Q: The target is a putative DNA replication protein from Cequinquevirus, possibly only one domain of it. The binder is a nanobody of 119 residues. How does the starting design sit?
Target sequence: MNKGYYAIIPANVRYDKDLPANAKLLYGEITTLRDDNGCCWASNSYFGNLYGVSNKSVSRWIKALVDKGYITSEIVYKENTKEIIHRCIKVLGSLD
Starting design: EVQLVESGGGLVQPGGSLRLSCAASGRTDDLDILGWFRQAPGQEREFVALINVATDITDYSDSAKGRFTISRDNAKNTVYLQMNSLKPEDTGVYFCAAINLGRPRKIYWGQGTQVTVSS

Co-folded model of the target and the binder:
């Protein structure tokens, strides 16, 4: 049985003429997949597999969203170390 | 409304293997993401692995990739984490997570199972 969930794309993102269409879809995916701290830790490979595209394509879409101020993308380190745990993507604004 | 029970933790030597299990019960038909997180003392809880229920697509943290495998049993609402080539750095409490990606989004956590990698 297919269970579905929805990606929500708010009007300001949906109608942004400077964004590629797939970046808008990725925005919706990111807003859906977040932890309790609002952090999306999924890799480019995860999104690439979902959409059937390369990691490079996903990276371009993330950069477009960052450049427009819709999301931030930060590296998370293990506390008191320089060891990288994952990337944390946060949505700017009150979607939750 | 969803309960998660982890098992399979324990003490193991470096280079060893463990298989963690997480049984979900209650209203499990709305769960979209199943995953594993871990927490060492004095550290924040960190992502280890996830599986998308609709697609079976998986993702792994850099530290887990190549050594850990997440899987699930469709019929039993159970998710597994096979951990190979264990290192002392893998020590911590491992939490099962189940996520409903609806509106509102809900995250369910298990109580955790201790994994200790020590000689």
């Amino acid at each position: 049985m297919n269970k579905g969930y929805y990606a929500i794309i708010p009007a300001n993102v949906r109608y942004d003429k400077d964004l590629p269409a797939n970046a808008k879809l990725l925005y919706g995916e990111i807003t859906t997949l977040r932890d309790d701290n609002g952090c999306c830790w999924a890799s480019n490979s995860y999104f690439g597999n979902l959409y059937g595209v390369s990691n490079k394509s996903v990276s371009r879409w993330i950069k477009a969203l960052v450049d427009k101020g819709y999301i931030t993308s930060e590296i998370v380190y293990k506390e008191n170390t320089k060891e990288i745990i994952h990337r944390c993507i946060k949505v700017l604004g009150s979607l939750d | 409304e969803v309960q998660l029970v982890e098992s399979g933790g324990g003490l193991v030597q470096p280079g060893g293997s463990l298989r963690l299990s997480c049984a979900a019960s209650g209203r499990t038909d709305d769960l979209d993401i199943l995953g594993w997180f871990r927490q060492a003392p004095g550290q924040e809880r960190e992502f280890v692995a996830l599986i998308n229920v609709a697609t079976d697509i998986t993702d792994y943290s850099d530290s887990a990739k190549g050594r850990f495998t997440i899987s699930r049993d469709n019929a039993k609402n159970t998710v597994y984490l096979q951990m190979n080539s264990l290192k002392p750095e893998d020590t911590g409490v491992y939490f099962c997570a189940a996520i409903n990606l609806g509106r509102p989004r809900k995250i369910y956590w298990g109580q955790g199972t201790q994994v200790t990698v020590s000689s």

A: Numbering runs sequentially along each chain. The structures and verdicts discussed here are all computed; no affinity has been measured. In the model, the nanobody covers a patch built from target loops and helices. Binder Leu50 and Ile57, both in CDR2, lie against target Tyr46, with Leu50 also on Trp41 and Ile57 on Asn49 and Leu50. Binder Asp59 hydrogen-bonds to target Ser43, and Asn52 to Tyr5 and Tyr46. From CDR1, Ile33 meets target Leu33. In CDR3, Leu101 covers Tyr5, and the Arg105 side chain hydrogen-bonds to the backbone of Arg34 and Asp35.

Q: The first candidate carries Asp29Glu in CDR1, Ile57Lys in CDR2 and Arg105Tyr in CDR3. How does it fare?

A: It is predicted to bind much more weakly, so the starting design remains the incumbent. Asp29 had no lasting contact, but Ile57 sat on Tyr46, Asn49 and Leu50, and Arg105 held the Arg34–Asp35 loop. The new complex is modelled too uncertainly to read replacement contacts. One plausible cause is Lys57, which puts a charge where a greasy side chain had been, though the three edits cannot be separated.

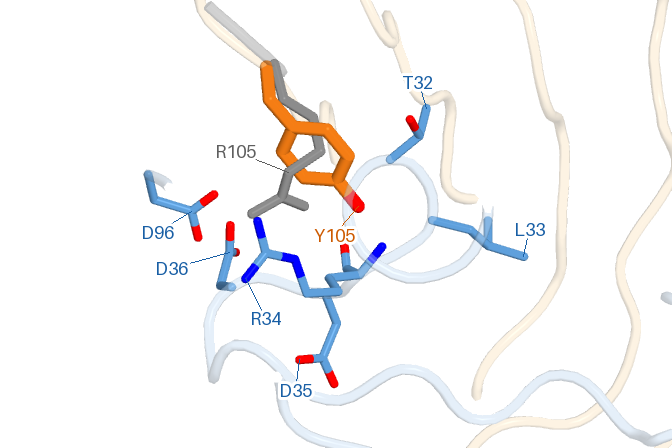
Arg105Tyr laid onto the earlier design's pose, with the old side chain in gray, the new one in orange and target residues including Leu33, Arg34 and Asp35 in blue. Only one of the repeated predictions is pictured each time, with dashes for its possible hydrogen bonds; a bond that most other predictions lack is treated as absent in the text.

Q: Next, Ile57Thr in CDR2 with Arg103Ser in CDR3?

A: This is a far poorer predicted binder, and the incumbent stays. Ile57 had its contacts with Tyr46, Asn49 and Leu50, while Arg103 lay along target Ile8. Neither new residue is placed reliably. Thr is smaller and more polar than Ile, which probably suits that pocket less well, but Arg103Ser may share the blame.

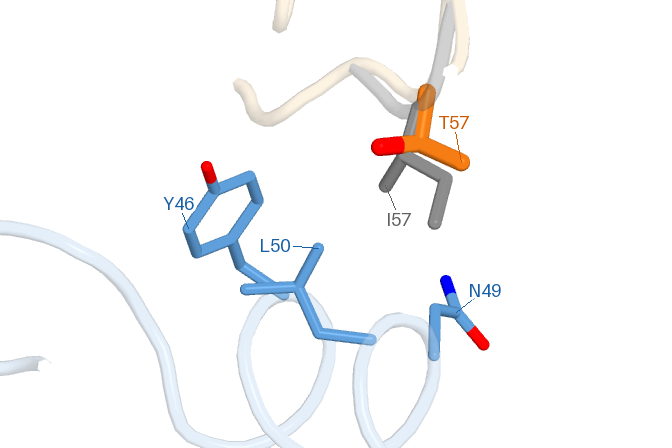
Ile57Thr laid onto the earlier design's pose, beside target Tyr46, Asn49 and Leu50.

Q: What of Leu101Thr and Arg105Lys, both in CDR3?

A: The pair is predicted to bind better, and both edits carry forward in the new incumbent. Where Leu101 only covered Tyr5, Thr101 touches Tyr5 and Thr32, and its side chain hydrogen-bonds to the backbone of Tyr6. Lys105 reaches the backbone of Thr31, Thr32 and Arg34, despite sitting near Arg34's like charge. A likely contributor is Thr101's hydroxyl, which can form a hydrogen bond that Leu cannot.

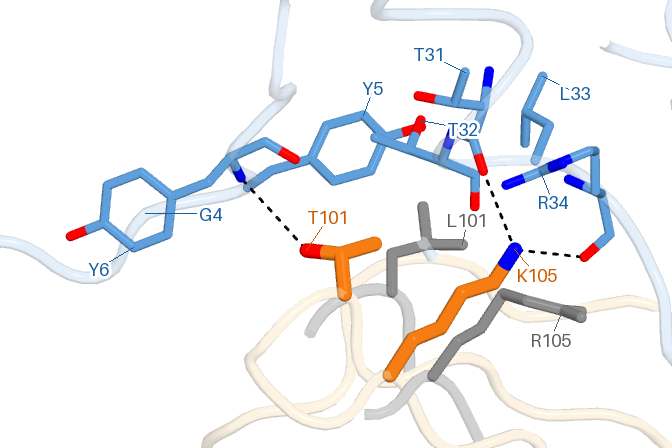
Arg105Lys and Leu101Thr, with target residues including Tyr5, Tyr6, Thr32 and Arg34.

Q: Now Ile33Val in CDR1 and Ile99Val in CDR3?

A: A predicted loss; the incumbent is unchanged. Ile33 touched Tyr5 and Leu33, whereas Val33 keeps only Leu33. Residue 99 makes glancing contact either way, shifting from Thr32 and Leu33 to Thr32 and Arg34. Lys105 gains packing on Thr32 and Arg34 but gives up its hydrogen bond to Thr31. The missing Tyr5 contact may matter, though the mixed changes don't settle it.

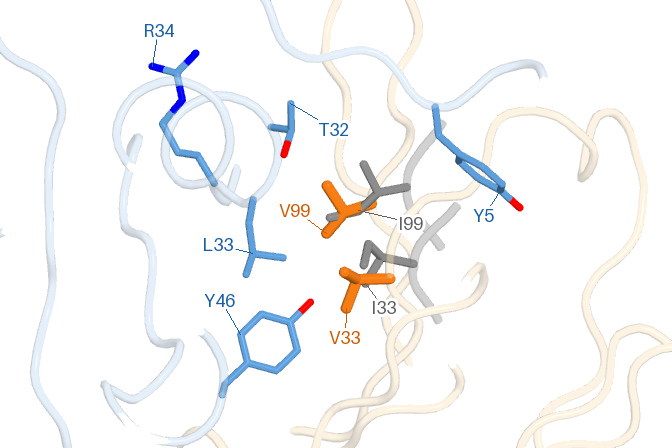
Ile33Val and Ile99Val, with target residues including Tyr5, Leu33, Arg34 and Tyr46.

Q: And Lys105Tyr with Ile107Gly, again in CDR3?

A: It is predicted to bind far worse, and the incumbent holds. Lys105 had been hydrogen-bonded to the backbone of Thr31, Thr32 and Arg34, and Ile107 rested on Asp35 and Asp36. No dependable arrangement replaces them. Gly has no side chain with which to cover those two target residues, which may be part of the problem.

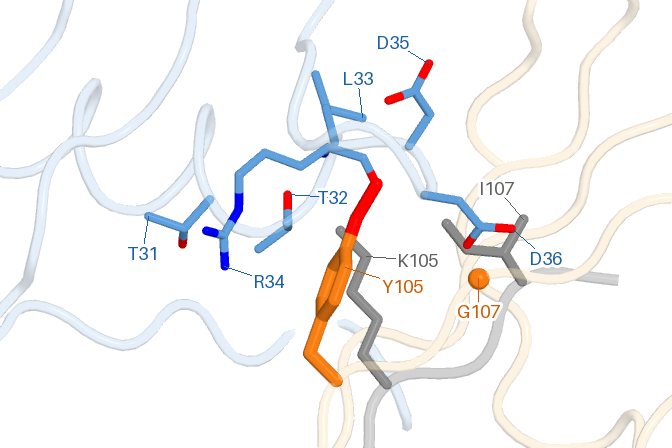
Lys105Tyr and Ile107Gly, with target residues including Thr32, Arg34, Asp35 and Asp36.

Q: How about Ile33Met in CDR1 and Asn52Ser in CDR2?

A: The predicted loss is large, so neither edit is kept. Ile33 bridged Tyr5 and Leu33; Asn52 both hydrogen-bonded to Tyr46 and lay against it. The model is unsure where Met33 and Ser52 go. Ser is shorter than Asn and may not reach Tyr46 as well, but Met33 could equally be responsible.

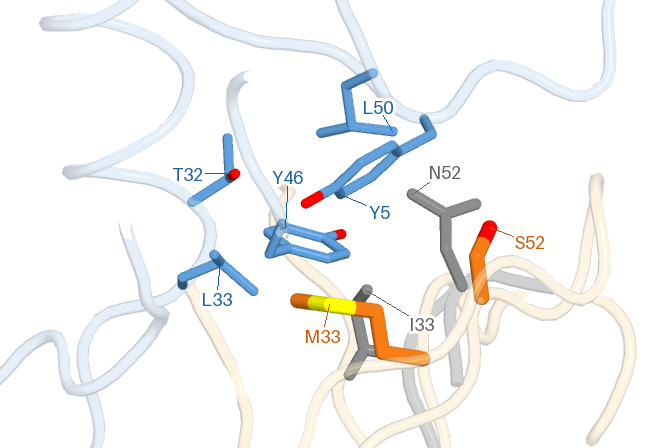
Ile33Met and Asn52Ser laid onto the earlier design's pose, near target Tyr5, Leu33 and Tyr46.

Q: The next candidate has four edits: Asp32Ser in CDR1, Asn52Leu and Thr55Val in CDR2, and Lys105Thr in CDR3.

A: It is a much poorer predicted binder than the incumbent, which stays. Asp32 had touched Tyr5, Asn52 had bonded to Tyr46, Thr55 had merely grazed target Leu50, and Lys105 had gripped the backbone from Thr31 to Arg34. None of the substitutes has a trustworthy position. Thr105 is shorter and uncharged, so it probably cannot do Lys105's job, yet four simultaneous edits leave the cause open.

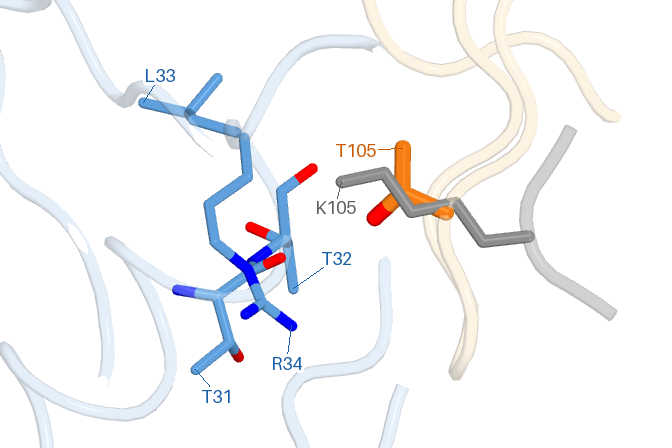
Lys105Thr laid onto the earlier design's pose, beside target Thr31, Thr32, Leu33 and Arg34.

Q: Then Asn52Gln and Thr58Asn in CDR2, with Thr101Asn in CDR3?

A: This candidate is predicted to bind more weakly, leaving the incumbent in place. The nanobody also settles in a different pose. Asn52 had served Tyr46; Gln52 instead hydrogen-bonds to Ser73 and lies near Ile75 and Arg87. Thr101 had worked at Tyr5, Thr32 and Tyr6; Asn101 bonds to the backbone of Trp41 and touches His86 and Arg87. Thr58's faint contact with Tyr46 vanishes. Because the whole binder moves, the contacts don't show which edit matters.

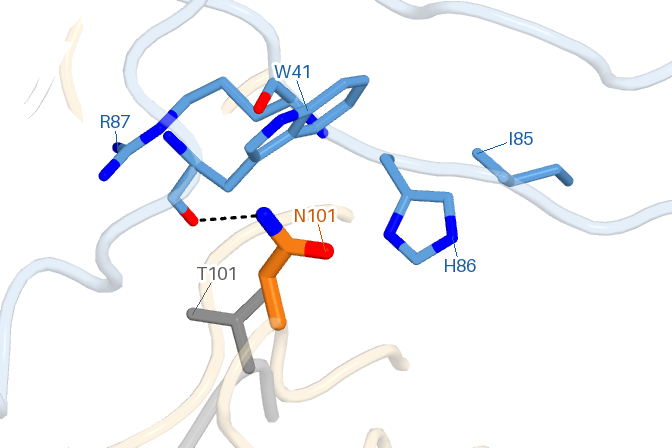
Thr101Asn, with the old binder laid onto the new pose, near target Trp41, Ile85, His86 and Arg87.

Q: Consider Asp32Leu in CDR1, Leu50Gln in CDR2 and Thr101Ile in CDR3.

A: A large predicted loss, and the incumbent survives. Asp32 had lain on Tyr5, Leu50 on Trp41 and Tyr46, and Thr101 on Tyr5 and Thr32 with its hydrogen bond to Tyr6. The replacements cannot be placed with any certainty. Ile101 lacks the hydroxyl needed for that bond, a possible reason, although Gln50 and Leu32 changed alongside it.

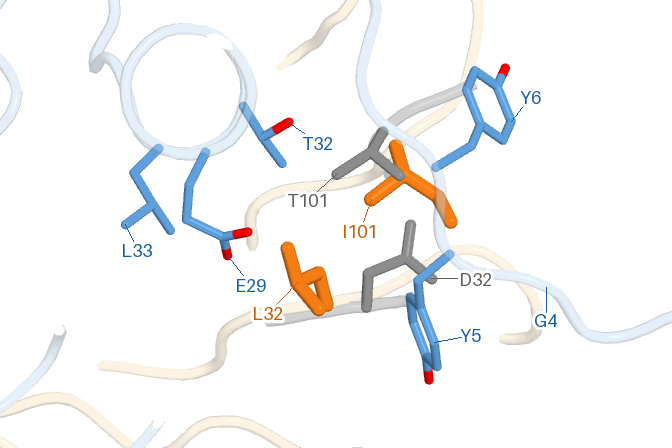
Thr101Ile and Asp32Leu, with target residues including Tyr5, Tyr6 and Thr32.

Q: What about three edits in CDR2: Leu50Thr, Ile57Val and Asp59Thr?

A: The candidate is predicted to bind far more weakly; nothing is carried forward. Leu50 had covered Trp41 and Tyr46, Ile57 had met Tyr46, Asn49 and Leu50, and Asp59 had hydrogen-bonded to both the side chain and backbone of Ser43. The new complex is too poorly defined to say what survives. Thr50 is smaller and more polar than Leu, a likely handicap beside aromatic rings, but all three changes remain suspects.

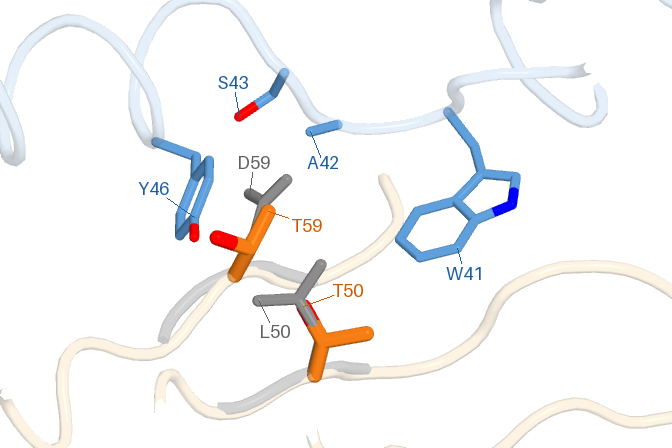
Asp59Thr and Leu50Thr laid onto the earlier design's pose, near target Trp41, Ala42, Ser43 and Tyr46.

Q: Back in CDR3, how do Gly102Ser, Lys105Arg and Ile107Leu do together?

A: They give a predicted gain, and all three join the incumbent. Residue 102 makes no lasting contact before or after. Leu107 stays on Asp35 and Asp36 as Ile107 did. Arg105 keeps hydrogen bonds to the backbone of Thr32 and Arg34, loses the one to Thr31, and adds packing on Thr32 and Arg34. Arg preserves Lys's positive charge with a larger side chain, which may help it cover this loop, even beside like-charged Arg34.

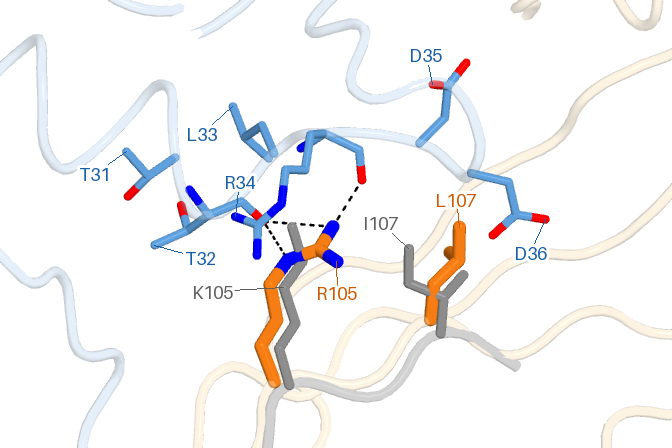
Lys105Arg and Ile107Leu, with target residues including Thr32, Arg34, Asp35 and Asp36.

Q: Asp29Glu in CDR1 plus Ile99Val in CDR3?

A: Relative to the incumbent, this is a poorer predicted binder, so neither is adopted. Position 29 lacks a stable contact in both versions. Ile99 had rested on Leu33, while Val99 just brushes Thr32. Losing that greasy contact may account for some of the drop, with Glu29's influence unknown.

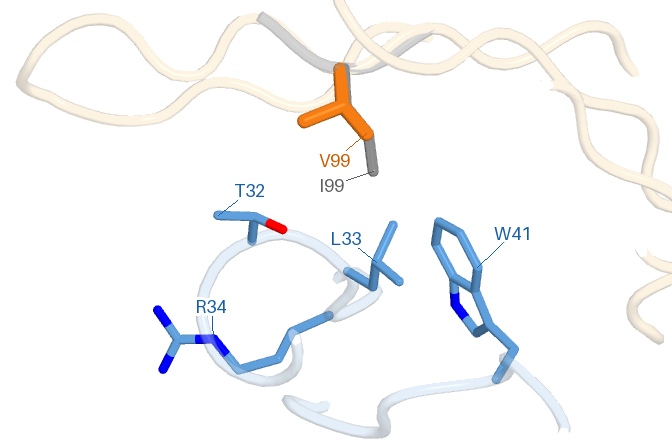
Ile99Val, with target Thr32, Leu33, Arg34 and Trp41.

Q: And a set of four: Asp30Ser and Ile33Val in CDR1, Asn52Leu and Ile57Thr in CDR2?

A: It is predicted to bind much worse, and the incumbent stands. Asp30 had no steady partner, but Ile33 touched Tyr5 and Leu33, Asn52 met Tyr5 and bonded to Tyr46, and Ile57 covered Tyr46, Asn49 and Leu50. The altered residues have no reliable placement. Leu52 cannot make Asn's side-chain hydrogen bond to Tyr46, which may contribute to the loss.

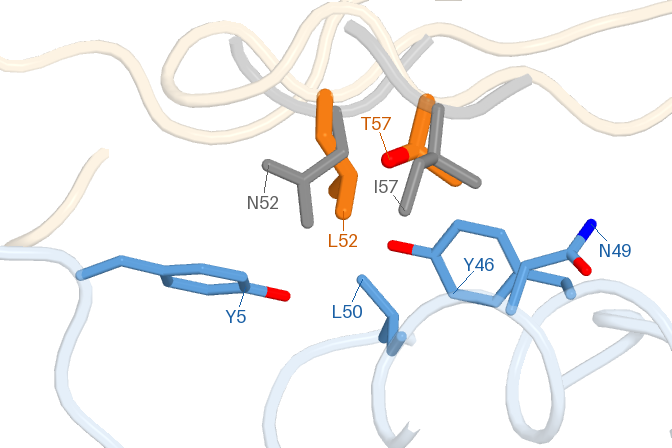
Asn52Leu and Ile57Thr laid onto the earlier design's pose, near target Tyr5, Tyr46, Asn49 and Leu50.

Q: Next come Ile33Val in CDR1 and Leu50Met in CDR2.

A: Predicted binding is weaker, so the incumbent remains. Met50 actually widens its reach, from Tyr46 alone to Leu33, Trp41, Ala42 and Tyr46. Against that, Val33 loses Tyr5 and Thr101 loses Thr32. Those losses may outweigh the gain, but the contacts alone don't prove it.

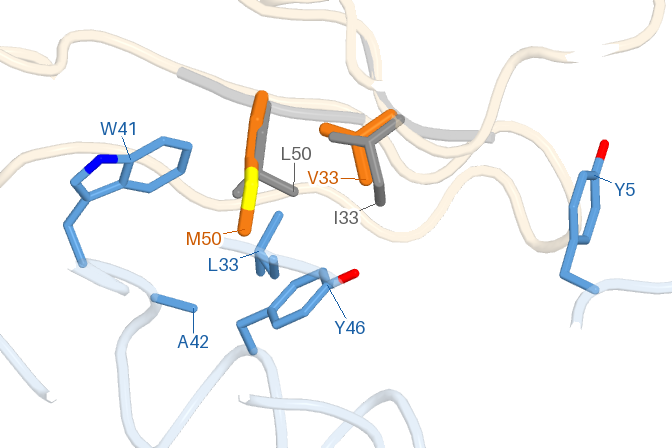
Leu50Met and Ile33Val, with target residues including Tyr5, Leu33, Trp41 and Tyr46.

Q: Leu50Met again, now with Ile99Val and Pro104Gly in CDR3?

A: This combination is predicted to bind more tightly, and all three edits enter the incumbent. Met50 adds Leu33 and Trp41 to Tyr46; Val99 moves from Leu33 to Trp41; Thr101 gains Tyr6. Position 104 touches nothing lastingly in either form. Glu46 does leave Ile85, and Arg105 no longer packs on Arg34. Met's long, greasy side chain plausibly helps cover Trp41, though the edits came as a group.

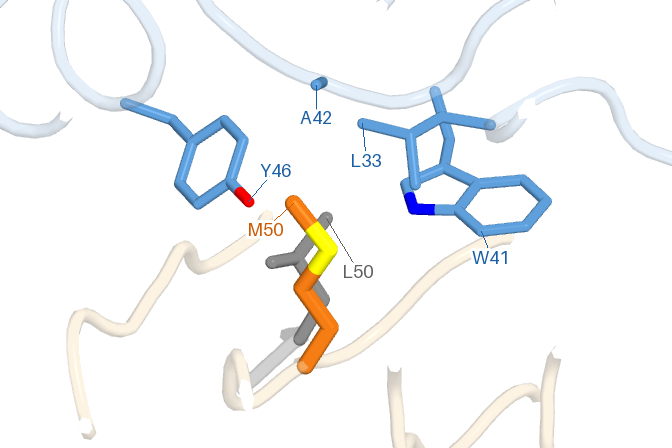
Leu50Met, with target Leu33, Trp41, Ala42 and Tyr46.

Q: Then Asp29Glu in CDR1, Met50Leu in CDR2, and Asn100Lys and Ser102Gly in CDR3?

A: A large predicted loss follows, and the incumbent is kept. Leu50 retains Tyr46 but drops Leu33 and Trp41. Gly102 only skims Tyr6, which Ser102 had covered. Glu29 loses a faint touch on Met1, and Lys100, like Asn100, has no stable contact. Elsewhere, Asn52 leaves Tyr5 and Val99 leaves Trp41, while Arg105 regains Arg34. Reduced cover over Trp41 is a reasonable suspect, not a proven one.

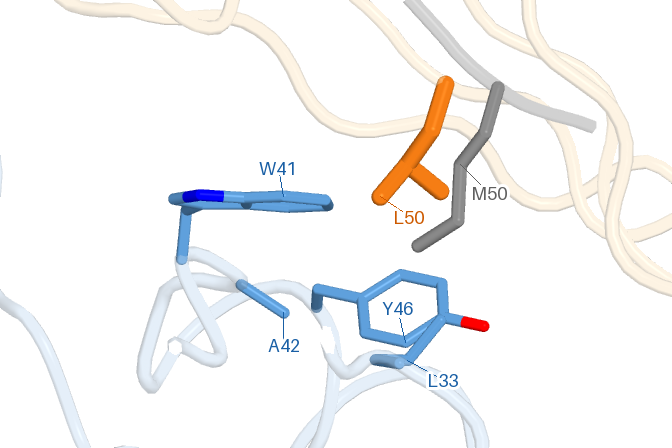
Met50Leu, with target Leu33, Trp41, Ala42 and Tyr46.

Q: Now Thr28Ile, Asp29Glu and Ile33Val in CDR1, with Asn100Lys in CDR3?

A: The candidate is predicted to bind better, and its four edits are carried forward. This time Val33 keeps both Tyr5 and Leu33. Residues 28 and 100 have no steady contact before or after, and position 29 trades a graze on Met1 for one on Asn2. Leu107 gains Trp41, but Met50 leaves Leu33 and Asn52 leaves Tyr5. Such mixed shifts don't explain the gain.

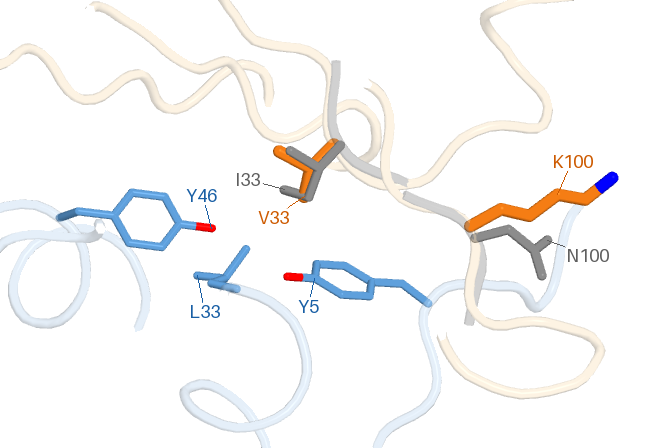
Ile33Val and Asn100Lys, with target Tyr5, Leu33 and Tyr46.

Q: Which design ends up best overall?

A: The last candidate does, and it is predicted to bind far better than the starting design. Arg105 is back to its original identity, after a spell as Lys.
Final design: EVQLVESGGGLVQPGGSLRLSCAASGRIEDLDVLGWFRQAPGQEREFVAMINVATDITDYSDSAKGRFTISRDNAKNTVYLQMNSLKPEDTGVYFCAAVKTSRGRKLYWGQGTQVTVSS

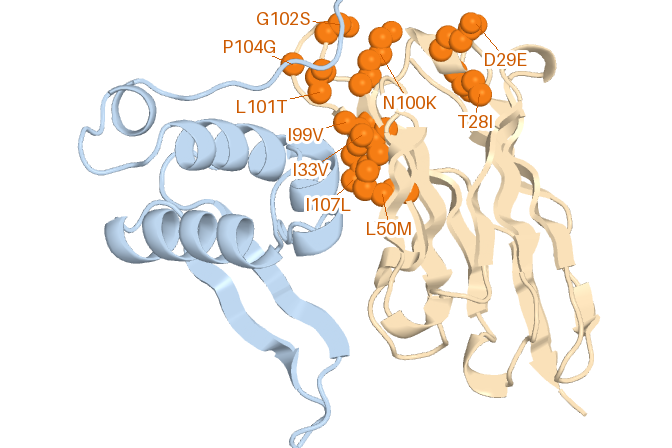
The whole final complex, with the target in pale blue, the binder in pale orange and the side chains that differ from the start as orange spheres.

Q: So what does this target want from a binder?

A: The predictions favor a greasy CDR2 over Tyr46 and Trp41. Keep Ile at 57: Lys, Thr and Val all appear only in losing groups. At 50, favor Leu or Met over polar Gln or Thr; Met wins in one group and loses in another, so its benefit depends on company. Beside them, retain Asn52 for Tyr46 and Asp59 for Ser43, since every group that changes either one loses.

In CDR3, a small hydroxyl side chain at 101 suits Tyr5 and the Tyr6 backbone; Asn and Ile appear in losing groups. At 105, favor a long, positively charged side chain that can reach the backbone around Thr32 and Arg34. Arg and Lys both feature in gains, Tyr and Thr only in losses. At 107, Ile or Leu is favored over Gly.

Val at 33 and 99 is conditional: each loses in some groups and wins in another, so check whether Tyr5, Leu33 and Trp41 stay covered. Avoid Met at 33, with the caveat that it was tried only alongside Asn52Ser. Asp32 is best left on Tyr5, as both groups replacing it lose. The roles of 28, 29, 100, 102 and 104 remain unresolved, because no edit was tested alone.